Q: How does an antibody grip a surface where small residues and exposed backbone lie among scattered hydrophobic and charged side chains? The target is a peptidase inhibitor from Streptomyces.

Target sequence: MSVAGAGNASATDTPHCPSGYFCAFEHMNFTGNVYLAAGSDASWPERINRKDSSWANAGITGPGIPAWVKVYPLNFQLGASTICLAPGREVSYLSYANDGGRSHGWYHGC

Starting Fv: VH: QVQLVQSGAEVKKPGASVKVSCKAFGYTFTNRQIHWVRQAPGQGLEWVGWIVPYYGQTRYAQKFQGRVTMTRDTSISTAYMELSRLRSDDTAVYYCARVPPNSYPYFDSWGQGTMVTVSS VL: DIQMTQSPSSVSASVGDRVTIACQASQYINDDLNWYQQRPGKAPQLLIYAASYLHSGVPSRFSGSGSGTDFTLTINSLQPEDFATYYCQQGFNFPLTFGGGTKLEIK

Predicted structure:
């Protein structure tokens, strides 16, 4: 058994997600199909919709830039968010958020 | 300095395809999404879709699904948009544009535009 | 899709005037609202991002305000180079959508 820990990322980079993107991964520990987004998405495409098991926020901070990501269990950012990621953060698994994401948005904080 | 340089104007007949290129300078090409936006003569701006050059992932506006294909060649820092089965109402200037790293999209750099004229 | 309604569609003004342009979103878009200037025959150029932040190199006579659904671009003390078409654009959700434009003409 191996546990991929969160990388030692700067404010805008992560080990598993390219700088400037939010990444959602099909399997835990940043594996499987990856979905990359620079912006919000009200309806995730089929390849990741309700199939997300790990997440990374490589968003970059700056004046007026919403760099926090919330993942939602319903389309159109509805419902209580299941995960809120600060820029630079990765989550290798979270049981209550696993396979539950349908939308996400970019925000100025959690 | 950031620059996006597009291929030259095209004249096409209905039913043909067109492929527009967008070469990037002055930044790490794979780190930023490239979006395509068009503007019909005398009209406003219409989003066509985006490509993530890092993995080649794409997202298209529903209106263009099945007719548009966006690709890239990372070795020459170039993005492409191909639109097939052209109709006269596809006549427009097609822009590539870059978004900032992260976050919601705003277009901080634009190509000069490529005029595509579809006429019989 | 998020509809962006921009008003007025055109405005006639003189050098030195203060002009405001409104943009309304059909649903909440936080402050994910951008403004562009387009001169005839040219690509759009970013003026304001995140409702109120000036893009690098944009003169301070431009300002933006608003959040949620209602946004405003203000140009204080118009200059001759400001006569152009202005577009708002939401970056909150796909498809990205633009307002219909406001043509600012010299009086």
């Amino acid at each position: 058994m191996s546990v991929a820990g969160a990388g030692n990322a700067s404010a805008t980079d992560t080990p598993h997600c390219p700088s400037g993107y939010f990444c959602a991964f099909e399997h835990m520990n940043f594996t499987g199909n990856v979905y990359l987004a620079a912006g919000s998405d009200a309806s995730w495409p089929e390849r990741i919709n309700r199939k997300d098991s790990s997440w990374a926020n490589a968003g970059i901070t700056g004046p007026g830039i919403p760099a926090w990501v919330k993942v939602y269990p319903l389309n159109f950012q509805l419902g209580a968010s299941t995960i809120c990621l600060a820029p630079g953060r990765e989550v290798s698994y979270l049981s209550y958020a696993n396979d539950g994401g349908r939308s996400h948005g970019w925000y100025h904080g959690c | 300095q950031v620059q996006l340089v597009q291929s030259g104007a095209e004249v096409k007949k209905p039913g043909a395809s067109v492929k527009v290129s967008c070469k990037a300078f002055g930044y790490t090409f794979t780190n930023r999404q490239i979006h395509w936006v068009r503007q019909a003569p005398g009209q406003g701006l219409e989003w066509v879709g985006w490509i993530v050059p890092y993995y080649g992932q794409t997202r298209y506006a529903q209106k263009f699904q099945g007719r548009v294909t966006m690709t890239r060649d990372t070795s020459i820092s170039t993005a492409y948009m191909e639109l097939s089965r052209l109709r006269s109402d596809d006549t427009a200037v097609y822009y590539c544009a870059r978004v900032p790293p992260n976050s919601y999209p705003y277009f901080d750099s634009w190509g000069q535009g490529t005029m595509v004229t579809v006429s019989s | 899709d998020i509809q962006m309604t921009q008003s007025p569609s055109s405005v006639s003004a003189s050098v030195g005037d203060r002009v405001t342009i409104a943009c309304q979103a059909s649903q909440y878009i936080n402050d994910d609202l951008n403004w562009y200037q387009q001169r005839p025959g040219k690509a759009p150029q970013l003026l304001i991002y995140a409702a109120s932040y000036l893009h690098s190199g944009v003169p301070s006579r431009f300002s933006g305000s608003g959040s949620g659904t209602d946004f405003t671009l203000t140009i204080n003390s118009l200059q001759p180079e400001d006569f152009a078409t202005y577009y708002c654009q939401q970056g909150f959700n796909f498809p990205l959508t633009f307002g219909g434009g406001t043509k600012l003409e010299i009086k």

A: It has to match both shape and polarity. Every structure and outcome here is computed, and none is measured. HC and LC mark the binder's heavy and light chains, each numbered sequentially.

Q: One mutant combines HC proline 53 to isoleucine with HC tyrosine 54 to phenylalanine. The proline grazes target Tyr21, and the tyrosine rests on target Pro18. Is the prediction better, worse or a tie?

A: Worse, so the starting design stays. No reliable pose emerges to explain why, and neither substitution can be blamed alone.

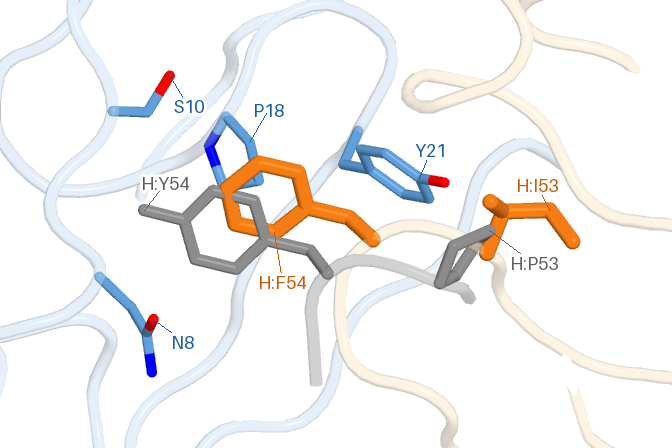
HC proline 53 to isoleucine and tyrosine 54 to phenylalanine near target Pro18 and Tyr21, with old side chains gray, new ones orange and target residues blue. In every panel, a dashed line is a polar contact in that particular model; only those that persist from model to model count as bonds in the text.

Q: HC Pro105 has no lasting contact with the target. Would HC proline 105 to asparagine strengthen predicted binding?

A: Yes, greatly, and this becomes the best design so far. The asparagine hydrogen-bonds to the backbone of target Ser40. Its amide probably supplies a polar partner that proline cannot, and removing the ring may also free the loop.

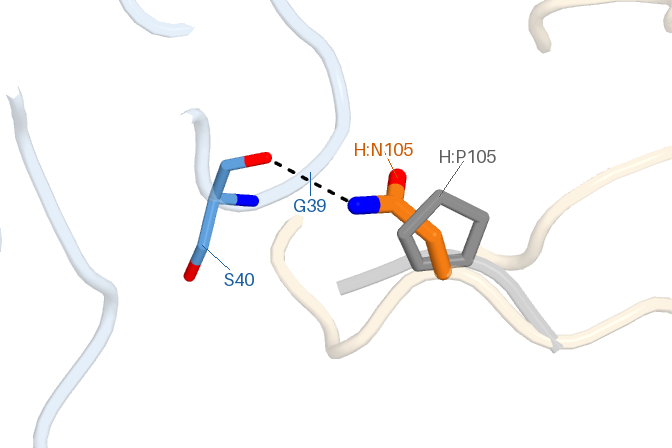
HC proline 105 to asparagine beside target Gly39 and Ser40, with the old binder laid onto the new pose.

Q: HC Asn102 touches target Gly59, Ile60 and Trp106 and bonds to the backbone of Ala38, Ile60 and Pro66. LC Phe92 touches target Ala42, Phe76 and Gln77. Which way does modelled binding move with HC asparagine 102 to threonine plus LC phenylalanine 92 to leucine?

A: Sharply upward, and both are carried forward. The threonine bonds to the backbone of target Gly20 and Ile60, while the leucine gains a main-chain hydrogen bond with target Ala42. HC Ser103 now reaches target Pro66 and Trp106. The HC loop may sit better, though this pair alone cannot divide the credit.

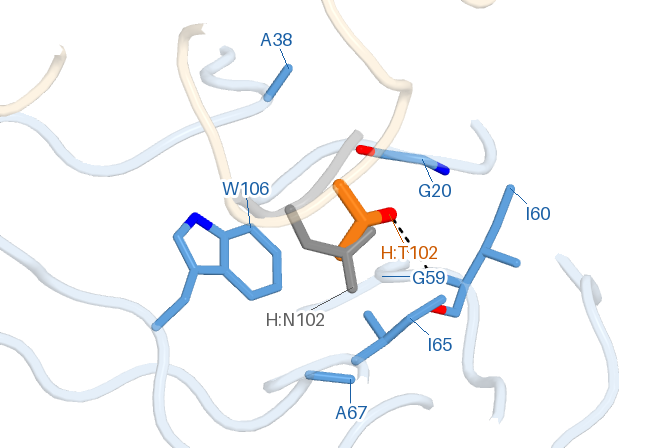
HC asparagine 102 to threonine among target Gly20, Gly59, Ile60 and Trp106.

Q: Besides touching those two residues, HC Ser103 bonds to the backbone of target Ala38 and Pro66. How does HC serine 103 to glutamate rank: better, worse or tied?

A: Far worse in the prediction. Its pose is uncertain, so it is only an inference that a longer, charged side chain fits poorly here.

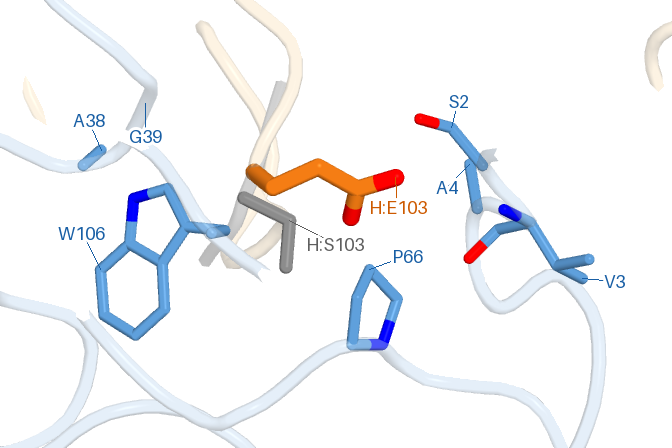
HC serine 103 to glutamate near target Ala38, Pro66 and Trp106.

Q: If that same serine's contacts fell to an aromatic ring, with HC serine 103 to phenylalanine, would binding strengthen?

A: No, it is predicted to weaken greatly. The ring meets target Pro66 and Trp106, but the Pro66 hydrogen bond disappears and the main-chain bond shifts to target Ser40. HC Thr102 also loses contacts, suggesting that the bulk displaces the loop.

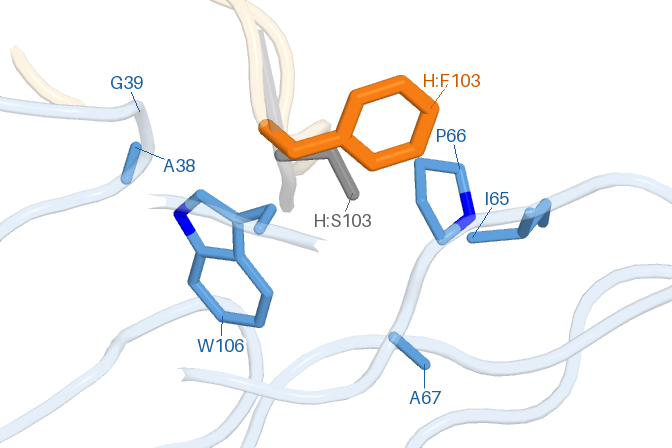
HC serine 103 to phenylalanine near target Ala38, Pro66 and Trp106.

Q: LC Gln27 lies against target Phe76. Where does LC glutamine 27 to leucine take predicted binding?

A: It stays about level, so glutamine remains. Leucine meets the same ring, and apparently either side chain can provide that contact.

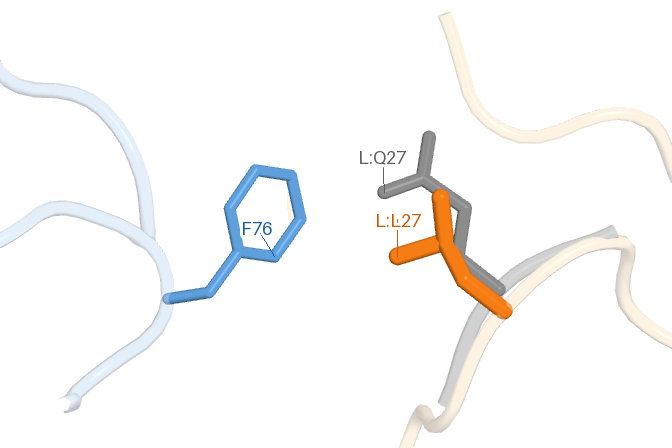
LC glutamine 27 to leucine beside target Phe76.

Q: Back at HC Ser103, against target Pro66 and Trp106, is HC serine 103 to methionine better, worse or a tie?

A: Far worse, as modelled. Methionine only brushes the surrounding surface, and HC Thr102 loses its bond to target Gly20. Flexibility seemingly cannot make up for added length and a missing hydrogen-bond donor.

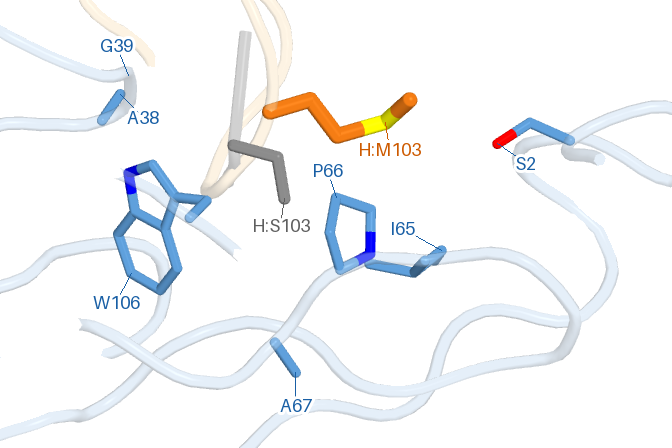
HC serine 103 to methionine near target Ala38, Ile65, Pro66 and Trp106.

Q: LC Phe94 rests against target Asp41. Would LC phenylalanine 94 to histidine tighten binding?

A: No, predicted binding is about the same, and phenylalanine stays. Histidine scarcely reaches the aspartate, which suggests that this packing contributes little.

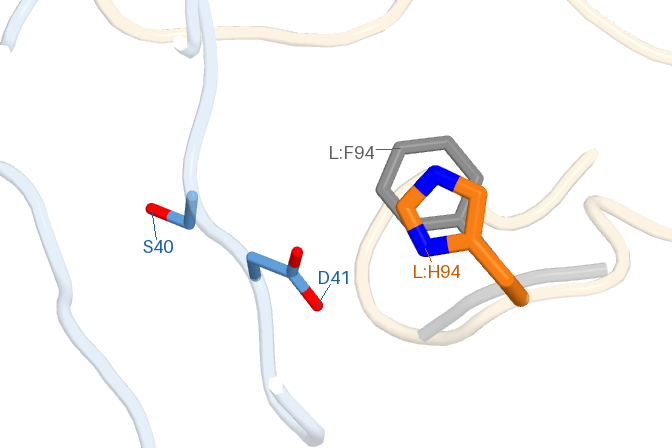
LC phenylalanine 94 to histidine beside target Ser40 and Asp41.

Q: HC Tyr104 leans on target Pro66. Which way does computed binding go with HC tyrosine 104 to glycine?

A: It stays roughly flat, and tyrosine is retained. Glycine makes a main-chain bond with target Ala38, and HC Asn31, Arg32 and Val99 gain contacts while HC Pro101 and Thr102 lose some. The gains may offset the losses.

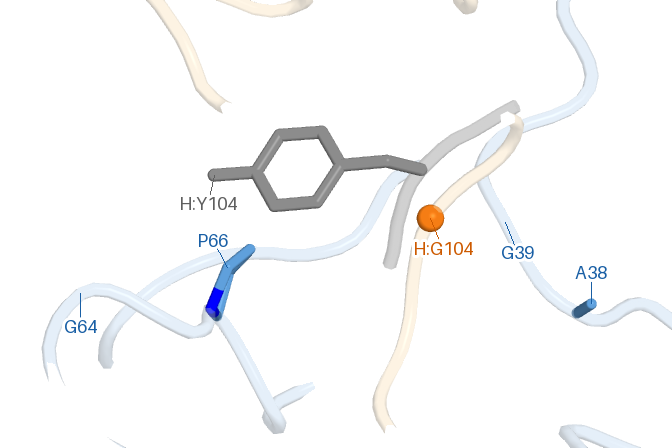
HC tyrosine 104 to glycine near target Ala38 and Pro66.

Q: HC Val52 sits against target Tyr21 and Leu36. Would you call HC valine 52 to leucine better, worse or a tie?

A: A predicted tie, so valine stays. Leucine touches the same pair, with some contacts exchanged elsewhere. This hydrophobic patch appears to accept either size.

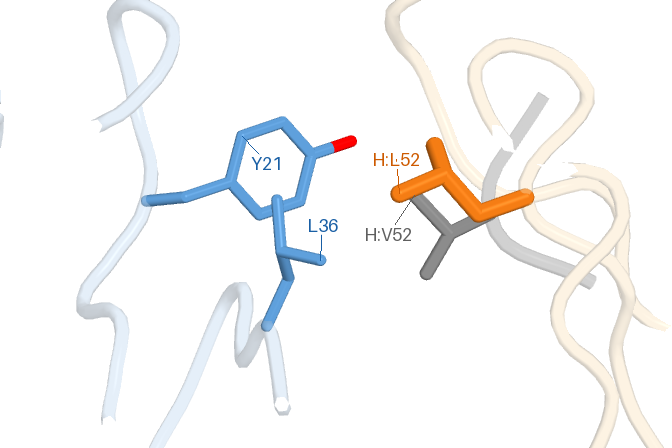
HC valine 52 to leucine beside target Tyr21 and Leu36.

Q: HC Gln33 only skims target Tyr21, Leu36, Ala37 and Ala38. Would the binder hold more tightly with HC glutamine 33 to leucine?

A: No, it is expected to bind far more weakly. The mutant has no dependable pose, and glutamine's light contacts do not explain so large a loss.

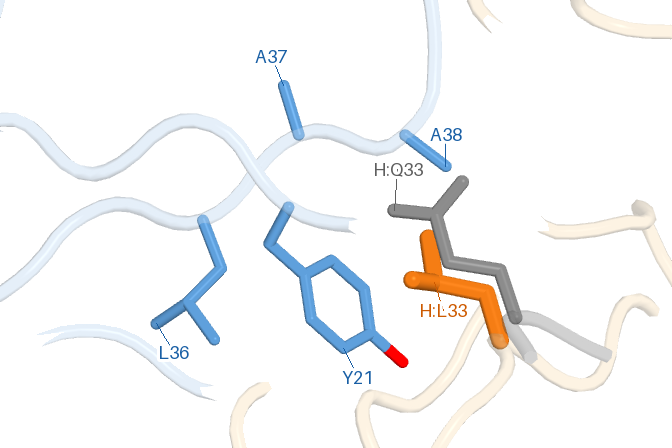
HC glutamine 33 to leucine near target Tyr21, Leu36, Ala37 and Ala38.

Q: HC Arg59 forms a salt bridge with target Asp41, bonds to the backbone of Ser43 and touches Pro45. In which direction does HC arginine 59 to methionine move predicted binding?

A: Steeply downward. Of those contacts, methionine keeps only Pro45, and HC Thr102 loses its backbone partners too. The arginine's charged, hydrogen-bonding tip probably anchors this side of the interface.

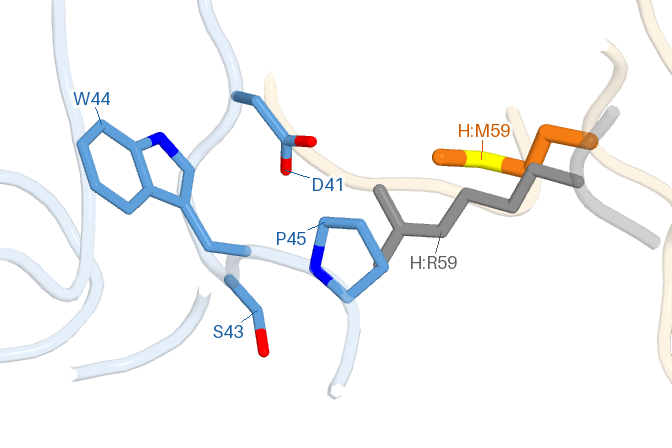
HC arginine 59 to methionine near target Asp41, Ser43 and Pro45.

Q: HC Thr102 bonds to the backbone of target Gly20 and Ile60 and touches Gly59 and Trp106. Is HC threonine 102 to isoleucine better, worse or level?

A: It is predicted to be worse. Isoleucine merely grazes target Ala38, and HC Ser103 loses its bond to that residue. Both side chains branch alike, so the likely cause is trading a hydroxyl for a larger, nonpolar group.

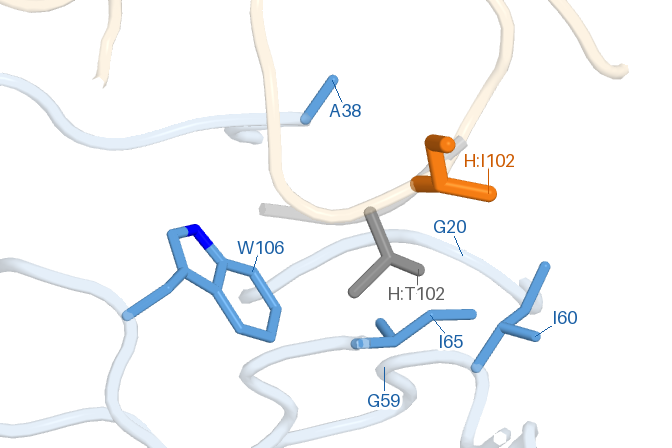
HC threonine 102 to isoleucine among target Gly20, Ala38, Ile60 and Trp106.

Q: HC Asn105 touches target Gly39 and bonds to the Ser40 backbone. Would HC asparagine 105 to isoleucine improve modelled binding?

A: No, it weakens greatly. Isoleucine keeps the glycine contact but loses the hydrogen bond, and HC Thr102 loses its own. Like proline, it lacks a polar side chain, which points to the amide as the useful feature.

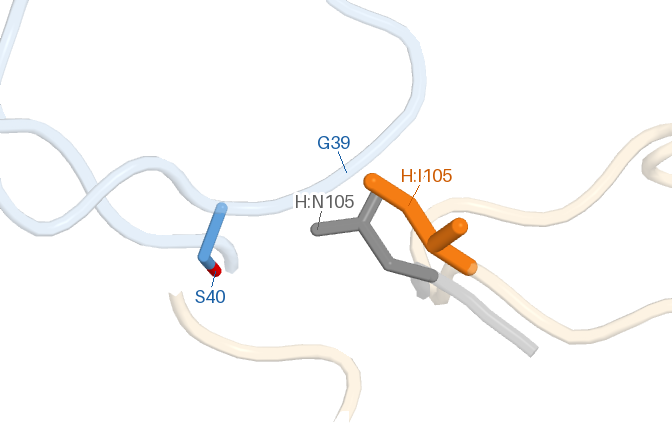
HC asparagine 105 to isoleucine beside target Gly39 and Ser40.

Q: HC threonine 102 to asparagine restores the starting residue where threonine links target Gly20 and Ile60. Which way does predicted binding move?

A: Downward. Asparagine bonds extensively to the target backbone, but HC Ser103 loses its hold on target Pro66 and Trp106. Since LC Leu92 is unchanged, threonine has an advantage of its own, perhaps because it leaves room for its neighbor.

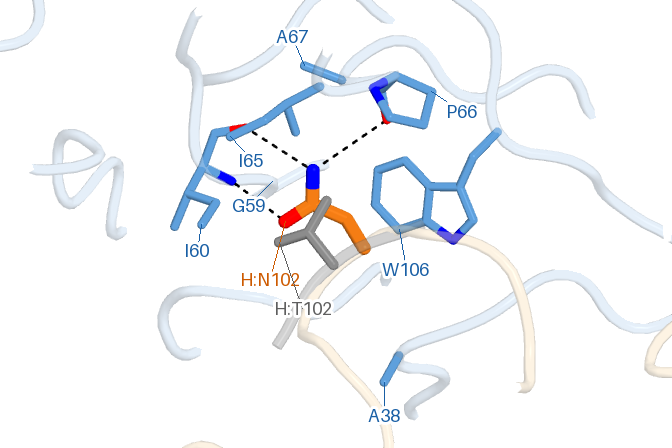
HC threonine 102 to asparagine among target Ala38, Ile60, Pro66 and Trp106.

Q: In the best design so far, HC Ser103 still bonds to target Ala38 and Pro66 and touches Trp106. Is HC serine 103 to asparagine better, worse or a tie?

A: Better by prediction, and it is kept. Asparagine bonds to the backbone of target Ile60 and Pro66 and lies against Ile60 and Trp106. HC Arg32 gains contacts with target Gly20 and Ile60 as HC Thr102 gives them up. A compact, neutral amide seems able to bridge these backbone groups without crowding the site.

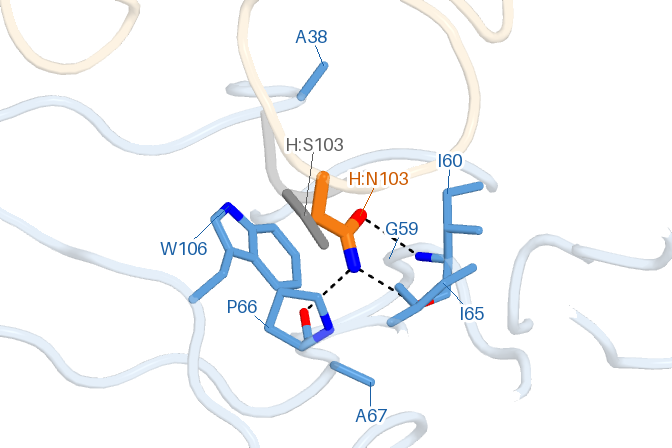
HC serine 103 to asparagine among target Ile60, Pro66 and Trp106.

Q: Which design ranks highest overall?

A: The one carrying HC Thr102, Asn103 and Asn105 with LC Leu92. It is predicted to bind far better than the start, and its interface is modelled with confidence.

Final Fv: VH: QVQLVQSGAEVKKPGASVKVSCKAFGYTFTNRQIHWVRQAPGQGLEWVGWIVPYYGQTRYAQKFQGRVTMTRDTSISTAYMELSRLRSDDTAVYYCARVPPTNYNYFDSWGQGTMVTVSS VL: DIQMTQSPSSVSASVGDRVTIACQASQYINDDLNWYQQRPGKAPQLLIYAASYLHSGVPSRFSGSGSGTDFTLTINSLQPEDFATYYCQQGLNFPLTFGGGTKLEIK

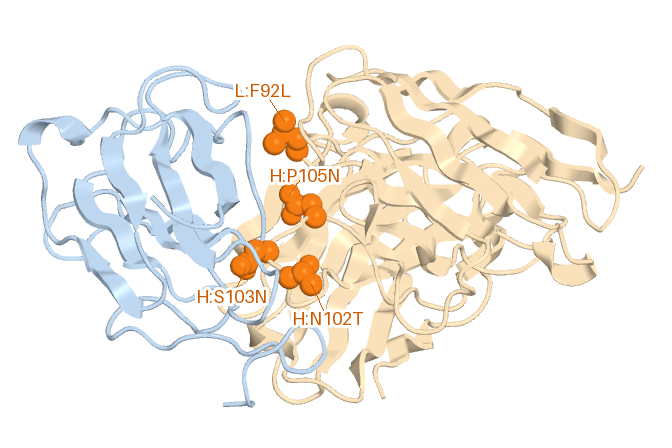
The whole final complex, with the target pale blue, the binder pale orange and side chains that differ from the start as orange spheres.

Q: What does this target want from a binder?

A: The predictions favor compact, neutral, polar side chains that reach its backbone: asparagine at HC 103 for target Ile60 and Pro66, and at HC 105 for target Ser40. Threonine is preferred at HC 102, though that comparison holds with serine next door. They also favor HC Arg59 opposite target Asp41, and HC Gln33 for reasons that remain unclear.

Packing positions look more forgiving, with HC 52, HC 104, LC 27 and LC 94 each tolerating a substitution. The predictions argue against long, bulky or acidic residues at HC 103, hydrophobic replacements at HC 33, 59, 102 and 105, and the pairing of HC Ile53 with Phe54.